# Designing a nanobody against Enhancer of rudimentary homolog

The target is Enhancer of rudimentary homolog.

Target sequence: MSHTILLVQPTKRPEGRTYTDYESVNGCMEGVCKLYEEHWKRMNPNSPSITYNISQLCDFIDDVADLSCFVYQADTQTYQPYNKDWIKEKIDMLLC

Starting nanobody, numbered sequentially along the chain: QVQLVESGGGLVQAGGSLRLSCAASGRMRGIFARGWFRQAQGKEREFVATIRSIGGTTYYTNSVKGRFTISRDDATNTVYLQMNSLKPEDTAIYYCAASLRLSIDDGFRAEDYDYWGQGTQVTVSS

Predicted structure:
Amino acid sequence: MSHTILLVQPTKRPEGRTYTDYESVNGCMEGVCKLYEEHWKRMNPNSPSITYNISQLCDFIDDVADLSCFVYQADTQTYQPYNKDWIKEKIDMLLC
Amino acid sequence: QVQLVESGGGLVQAGGSLRLSCAASGRMRGIFARGWFRQAQGKEREFVATIRSIGGTTYYTNSVKGRFTISRDDATNTVYLQMNSLKPEDTAIYYCAASLRLSIDDGFRAEDYDYWGQGTQVTVSS
Repeated sequence: MSHTILLVQPTKRPEGRTYTDYESVNGCMEGVCKLYEEHWKRMNPNSPSITYNISQLCDFIDDVADLSCFVYQADTQTYQPYNKDWIKEKIDMLLC
Repeated sequence: QVQLVESGGGLVQAGGSLRLSCAASGRMRGIFARGWFRQAQGKEREFVATIRSIGGTTYYTNSVKGRFTISRDDATNTVYLQMNSLKPEDTAIYYCAASLRLSIDDGFRAEDYDYWGQGTQVTVSS
């Protein structure tokens, strides 16, 4: 399990930037999915049973102003940064 | 593309247990959730349990909470339904399913699932 930090800046406004800790990369990717789900709920508060697919999630990720994660590397004791494209690929690999 | 094959169904006495298996083969891409539905004679197919591919969060219909457990084994690409404390009202054909979509709330509709198995009969005698 690799401690993972997710950086989210929803819009161009840097004061909206947040960092969230996760115990693992998989937990972090679940957190990204939940970001979309919470965004959708805010935009559609009274909608019934709603589903989304990978295309909708990826469009959301592309629209976020900044989305990056930092994965702890035990062998070097450093955090490796990863961008939106890596995050999208990782999520895709987990959807099996 | 995706083939789902159920096994483990059968006849069991009330209070007994069964474990259903759903093996998946083929190209598994974009699968957000895998789950179980059931259809009793004369009724519509109803949601039983689902498990998310990312994070592994599980959801159950109220009538099976505490009695049924859904799980997955990624090494064998298999999803299980452990059914304990079985009741006659659990009698149904059980179908495994996989979805290219994820529900944002607790609405788990059969029409949102894209791949289905052939079904396995579970009969619970009193």

All structures and binding effects described here are computed, not measured.

## 1. R29I, R52H and S53M

Q: In the starting design, our first baseline, Arg29 (CDR1) forms a salt bridge with target Asp92. In CDR2, Arg52 pairs with target Glu37, while Ser53 touches target Leu95 and hydrogen-bonds to the Cys96 backbone. What do R29I, R52H and S53M do together?

A: The design underperforms in silico by a wide margin. Ile29 only grazes target Leu95, Met53 only grazes Leu94, and His52 has no lasting partner. Binder Ile31 and Arg72 also lose target Cys96. Losing the salt bridges and hydrogen bonds probably hurts, though no single change can be blamed.

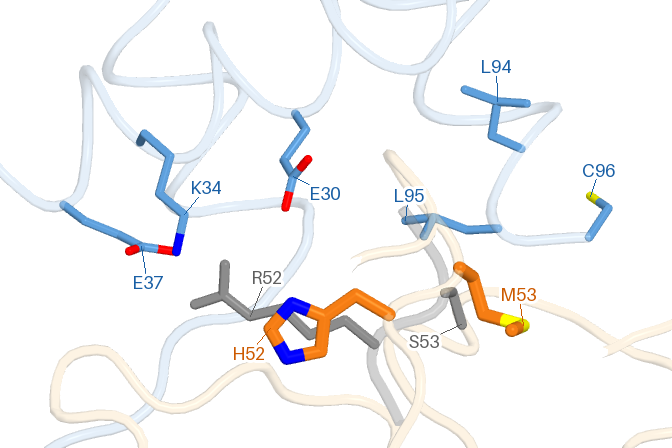
S53M and R52H near target Glu37, Leu94, Leu95 and Cys96, with old side chains gray, new ones orange and target residues blue. The close-ups each come from a single predicted structure, whose polar contacts are dashed; some don't hold up in repeat predictions, and the text doesn't count them.

## 2. F32V

Q: Phe32 in CDR1 rests against target Tyr52, Asn53, Ile54 and Leu95. How does F32V fare?

A: The predicted effect is strongly negative, and no reliable binding position emerges. Valine is hydrophobic, but its short, branched shape may be a poor substitute for a flat ring.

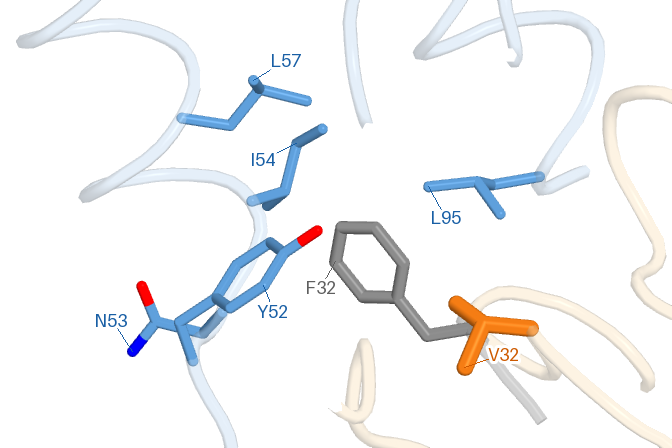
F32V beside target Tyr52, Asn53, Ile54 and Leu95.

## 3. I54H

Q: The binder's Ile54, in CDR2, nestles among the target's helical residues Met29, Glu30, Ile91, Leu94 and Leu95. What follows from I54H?

A: It badly underperforms in silico, leaving the complex uncertain. A polar ring probably suits this largely hydrophobic pocket poorly.

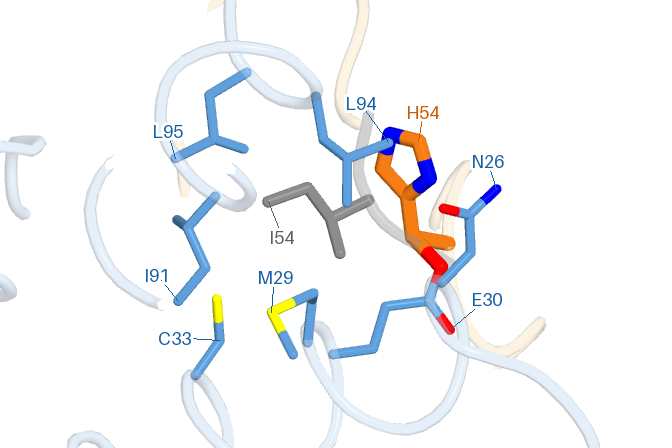
I54H among target Met29, Glu30, Ile91, Leu94 and Leu95.

## 4. I54F

Q: I54F puts a nonpolar ring into the same pocket between the target's helices. How does it compare with isoleucine?

A: The predicted effect is again strongly negative, with no dependable placement of the binder. Since both rings fare poorly, the pocket seems to select for shape as well as hydrophobicity.

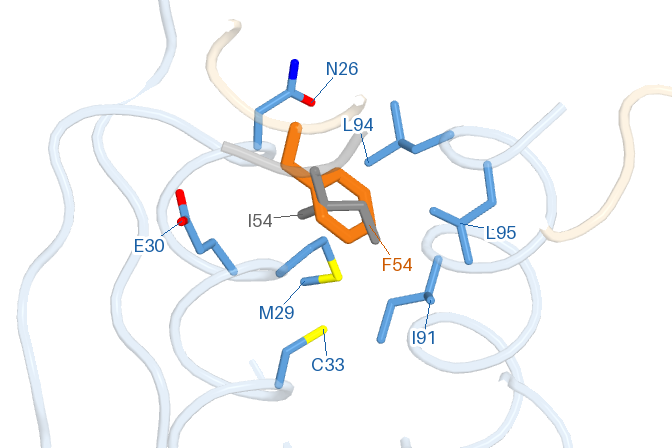
I54F among target Met29, Glu30, Ile91, Leu94 and Leu95.

## 5. G55S

Q: Gly55 in CDR2 just brushes target Glu30. What does G55S do?

A: This design falls far below the baseline in silico. Ser55 settles against target Glu30, but binder Met28, Ile31 and Ser53 lose contacts with target Cys96, and binder Arg52 approaches the like-charged target Lys34. The loop may need glycine's backbone freedom.

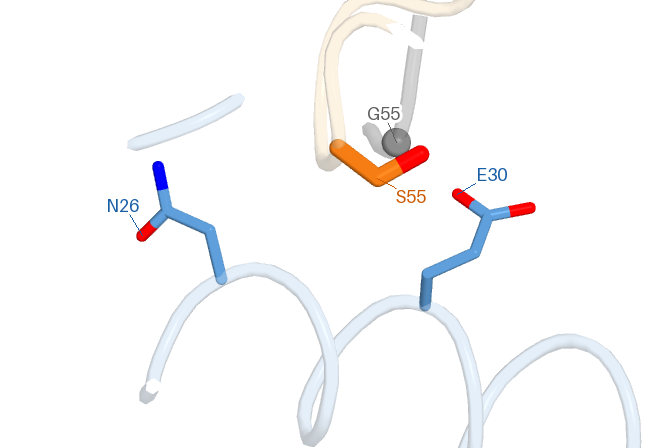
G55S near target Asn26 and Glu30.

## 6. R101N, I104V and G107L

Q: In CDR3, Arg101 lies against target Thr51 and Tyr52. Ile104 touches target Glu37, Trp40, Lys41, Ile50 and Tyr52, with a backbone hydrogen bond to Ile50. Gly107 has no stable partner. What about R101N, I104V and G107L combined?

A: The predicted effect is large and negative, and the binder cannot be placed reliably. Shortening the contacting side chains or restricting the glycine position could each be responsible.

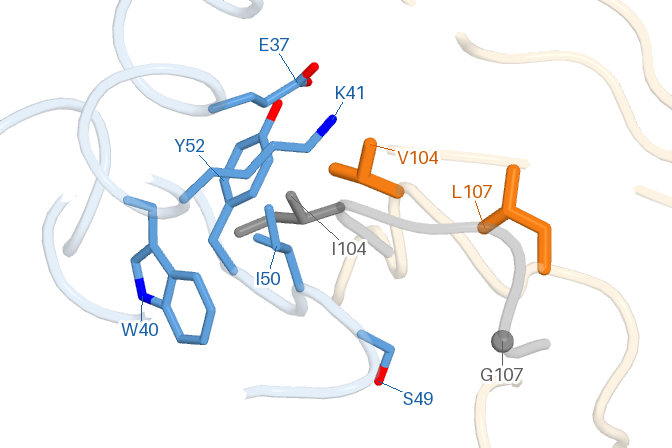
I104V and G107L with target Glu37, Trp40, Lys41, Ile50 and Tyr52.

## 7. F32L

Q: F32L exchanges the CDR1 ring that spans target Tyr52, Asn53, Ile54 and Leu95 for an aliphatic chain. What is the result?

A: It underperforms in silico. Leu32 retains only target Asn53 and Leu95. Binder Ile54 gains target Cys33, but binder Met28 loses Cys96, and the backbone hydrogen bonds from Gly30 and Ile31 to target Leu95 disappear. The ring may help hold CDR1 in register.

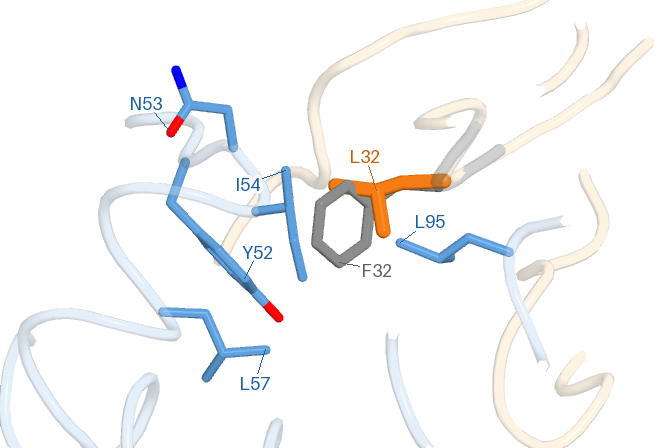
F32L beside target Tyr52, Asn53, Ile54 and Leu95.

## 8. I31Y

Q: Ile31 in CDR1 touches target Cys96 and makes a backbone hydrogen bond with Leu95. What happens with I31Y?

A: The predicted effect is strongly negative. Tyr31 only skims both target residues, and the hydrogen bond is gone. Its bulk may push the loop away from the end of the target chain.

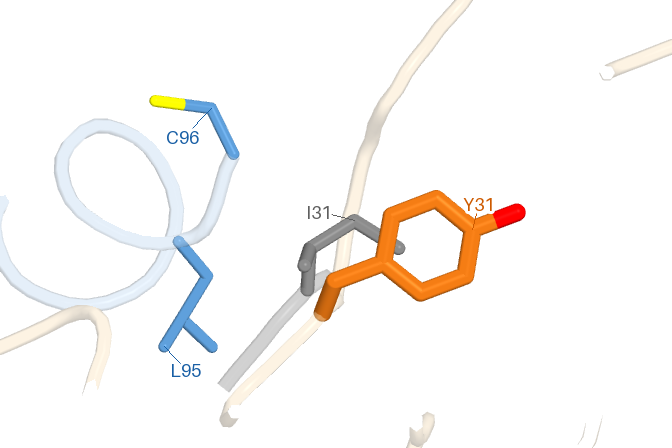
I31Y next to target Leu95 and Cys96.

## 9. F32G

Q: F32G removes the side chain lying against target Tyr52, Asn53, Ile54 and Leu95. Where does this design land?

A: It underperforms in silico, though less than F32V. Gly32 hardly reaches target Leu95. Elsewhere, binder Ile54 meets target Cys33, Arg101 hydrogen-bonds to target Thr51, and Leu102 meets target Leu95. These gains may partly compensate, and size alone evidently does not explain position 32.

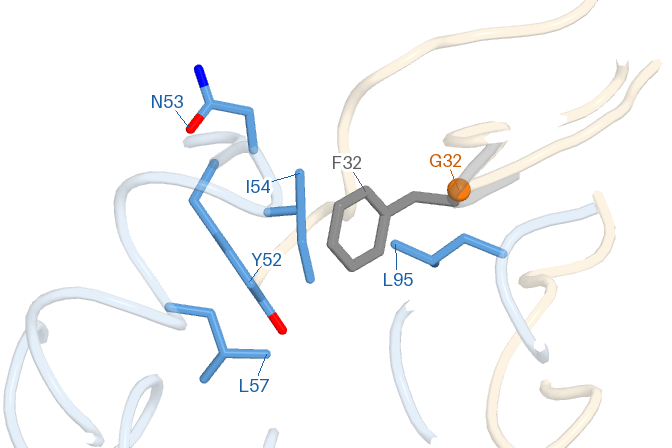
F32G beside target Tyr52, Asn53, Ile54 and Leu95.

## 10. G107H

Q: Gly107 in CDR3 makes no sustained contact with the target. Does G107H matter?

A: Yes, the predicted effect is negative. His107 finds no partner either, and binder Met28 loses target Cys96. The local contacts do not explain the result.

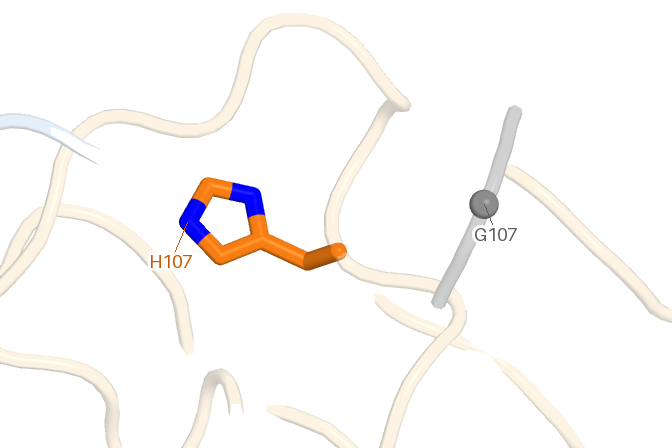
G107H, with the old binder overlaid on the new pose and no target residue close enough to draw.

## 11. L102S

Q: Leu102 in CDR3 leans on target Tyr52, and their backbones are hydrogen-bonded. How does L102S compare?

A: It outperforms the baseline in silico and takes its place. Ser102 keeps both interactions and adds a further hydrogen bond to target Tyr52. A small polar side chain likely suits this spot because it can engage the tyrosine in a way leucine cannot.

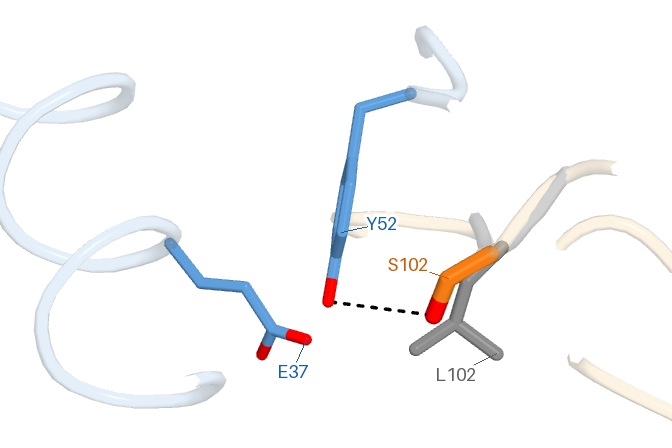
L102S near target Glu37 and Tyr52.

## 12. I104E

Q: In the new baseline, Ile104 touches target Trp40, Lys41, Ile50 and Tyr52, and hydrogen-bonds to the Ile50 backbone. What does I104E bring?

A: The predicted effect is roughly neutral, so the baseline stays. Glu104 keeps the backbone bond and trades packing for a salt bridge with target Lys41. Binder Ser103 gains a hydrogen bond to target Thr51, while Ile31 loses target Cys96 and Arg101 loses target Tyr52. The gains and losses seem to cancel.

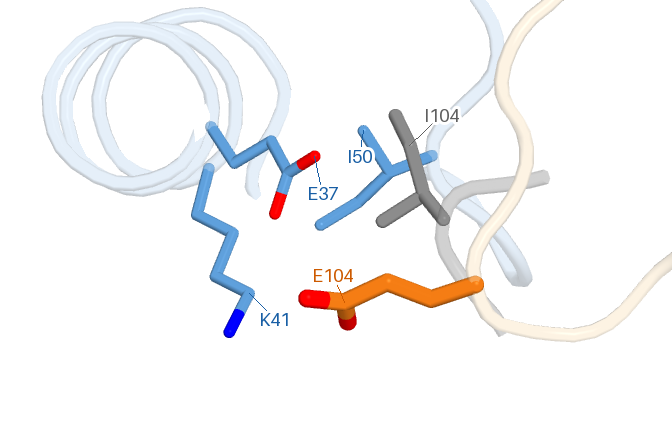
I104E near target Glu37, Lys41 and Ile50, with the old binder overlaid on the new pose.

## 13. I31W, I54V and R101L

Q: Binder Ile31 engages target Leu95 and Cys96, binder Ile54 touches target Met29, Glu30, Leu94 and Leu95, and Arg101 meets target Thr51 and Tyr52. What comes of I31W, I54V and R101L?

A: The design underperforms severely in silico and yields no trustworthy complex. Tryptophan may crowd CDR1, as tyrosine appeared to, and valine may underfill the pocket, but the changes cannot be separated.

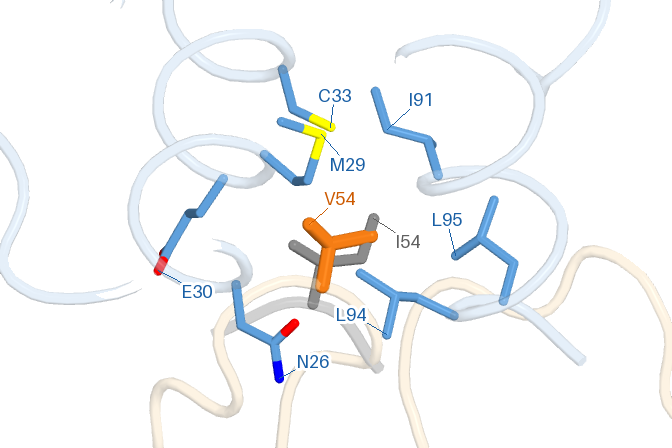
I54V among target Met29, Glu30, Leu94 and Leu95.

## 14. F32N, R101S and I104V

Q: Binder Phe32, Arg101 and Ile104 all touch target Tyr52, and Phe32 now also reaches target Leu57. How do F32N, R101S and I104V fare together?

A: The predicted effect is strongly negative, with the binding position unresolved. All three side chains shrink, which plausibly strips too much packing from around the tyrosine.

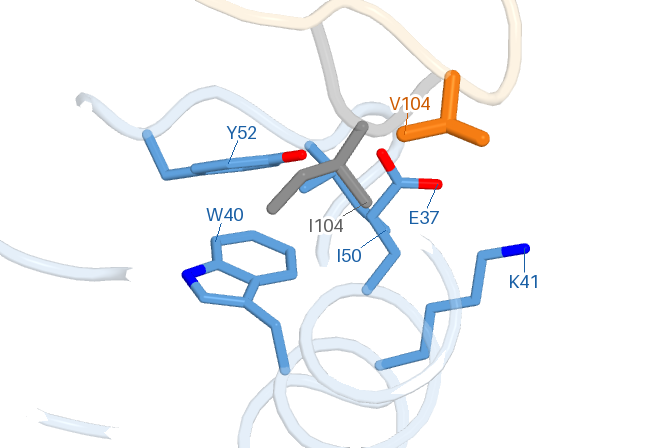
I104V with target Trp40, Lys41, Ile50 and Tyr52.

## 15. S103F, I104P and D106G

Q: In CDR3, Ser103 brushes target Ser49, Ile50 and Thr51, and Asp106 brushes Ser49. Ile104 still contacts target Trp40, Lys41, Ile50 and Tyr52. What is the effect of S103F, I104P and D106G?

A: The predicted effect is positive, and this becomes the baseline. Phe103 rests on target Thr51, and Pro104 on Glu37, Ile50 and Tyr52, while Gly106 has no lasting contact. Proline, which has no amide hydrogen, gives up the backbone bond to Ile50.

Binder Ser102 gains a backbone hydrogen bond to target Thr51, which Arg101 releases. Binder Ile54 exchanges target Met29 for Cys33, and Ile31 stops touching target Cys96. A stiffer, better-seated CDR3 is a plausible reason, but the credit belongs to the set.

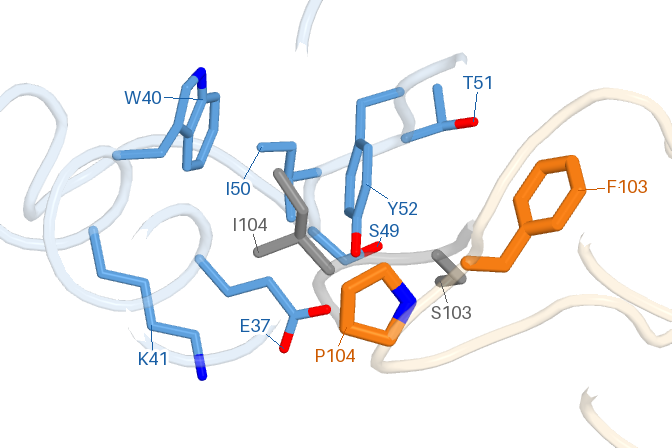
S103F and I104P with target Glu37, Ile50, Thr51 and Tyr52.

## 16. F32Y

Q: F32Y adds a hydroxyl to the ring contacting target Tyr52, Asn53, Ile54 and Leu95. How does the design respond?

A: It underperforms in silico. Tyr32 touches the same target residues, so contacts alone give no explanation. The hydroxyl may be costly to bury without a hydrogen-bond partner.

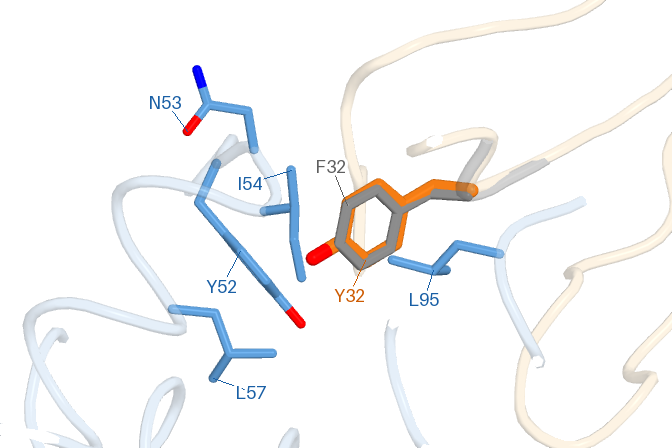
F32Y beside target Tyr52, Asn53, Ile54 and Leu95.

## 17. S102N

Q: Ser102 touches target Tyr52 and hydrogen-bonds to both it and Thr51. What does S102N do?

A: It roughly matches the baseline in silico and is not carried forward. Asn102 keeps the interactions with target Tyr52 and swaps the Thr51 bond for one to Glu37. Binder Ile31 regains target Cys96, while Ile54 loses target Cys33. Either small polar residue appears to serve.

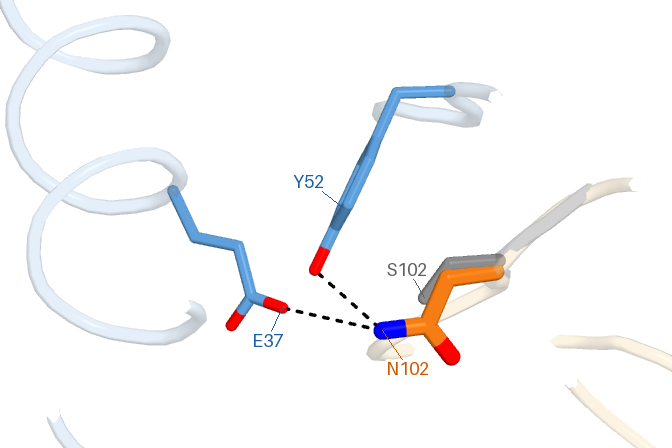
S102N near target Glu37 and Tyr52.

## 18. S102L

Q: S102L replaces that same serine, bonded to target Thr51 and Tyr52, with the original leucine. How does it fare in the reshaped CDR3?

A: The predicted effect is large and negative. Leu102 keeps the packing and backbone bond with target Tyr52 but loses the other hydrogen bonds. Binder Ile31 regains target Cys96, and Ile54 shifts from target Cys33 to Met29. This supports the inference that position 102 needs polarity.

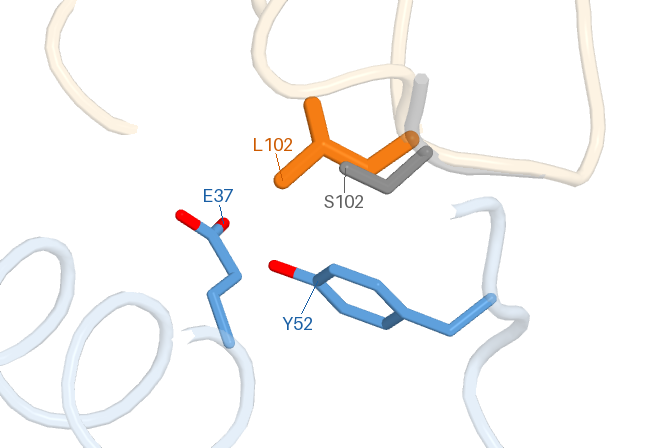
S102L near target Glu37 and Tyr52.

## 19. S102V, F103S and P104I

Q: Binder Ser102 bonds to target Thr51 and Tyr52, Phe103 covers Thr51, and Pro104 meets Glu37, Ile50 and Tyr52. What results from S102V, F103S and P104I?

A: The design underperforms in silico. Val102 keeps only packing and the backbone bond with target Tyr52, and Ser103 just grazes Ile50 and Thr51. Ile104 recovers its original contacts, and binder Ile31, Phe32 and Arg52 gain target Cys96, Leu57 and Glu37, respectively. Lost polarity at 102 may outweigh these gains, though this design does not isolate it.

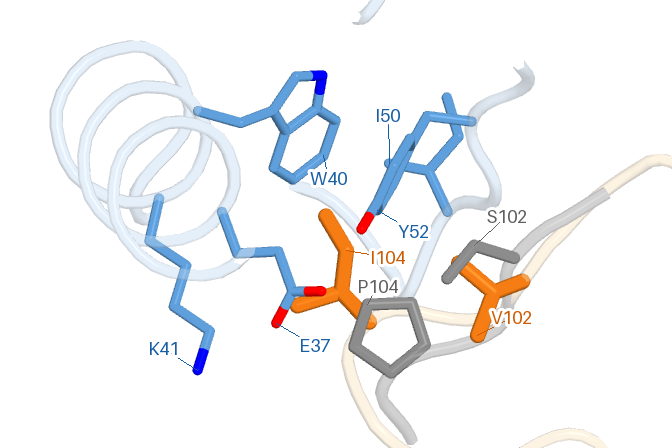
S102V and P104I with target Glu37, Trp40, Lys41, Ile50 and Tyr52.

## What this target wants from a binder

Design 15, carrying L102S, S103F, I104P and D106G, is the best overall. It far outperforms the start in silico, and its interface is predicted with confidence.

Final sequence: QVQLVESGGGLVQAGGSLRLSCAASGRMRGIFARGWFRQAQGKEREFVATIRSIGGTTYYTNSVKGRFTISRDDATNTVYLQMNSLKPEDTAIYYCAASLRSFPDGGFRAEDYDYWGQGTQVTVSS

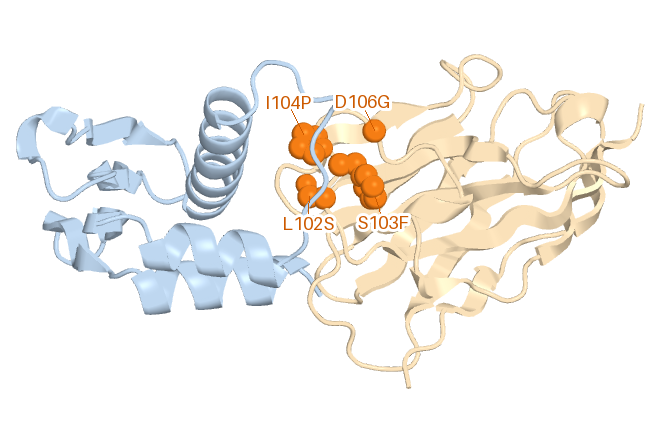
The final complex, with the target pale blue, the binder pale orange and side chains that differ from the start as orange spheres.

The predictions favor two hydrophobic anchors on the binder: Phe32, bridging target Tyr52, Asn53, Ile54 and Leu95, and Ile54, seated among target Glu30, Cys33, Leu94 and Leu95. Around them, binder Arg29 pairs with target Asp92, the Gly30 and Ile31 backbones bond to target Leu95, and framework Arg72 bonds to the target's Cys96 backbone.

In CDR3, they favor a small hydrogen-bonding residue at 102, serine or asparagine, facing target Tyr52, which Arg101 also touches. Phe103, Pro104 and Gly106 are favored as a group. Position 104 seems more tolerant, since glutamate there matches isoleucine.

The predictions argue against replacing Phe32, even with tyrosine, and against rings at 54, bulky aromatics at 31 and nonpolar side chains at 102. They also favor leaving Gly55 and Gly107 alone, although neither makes much contact with the target.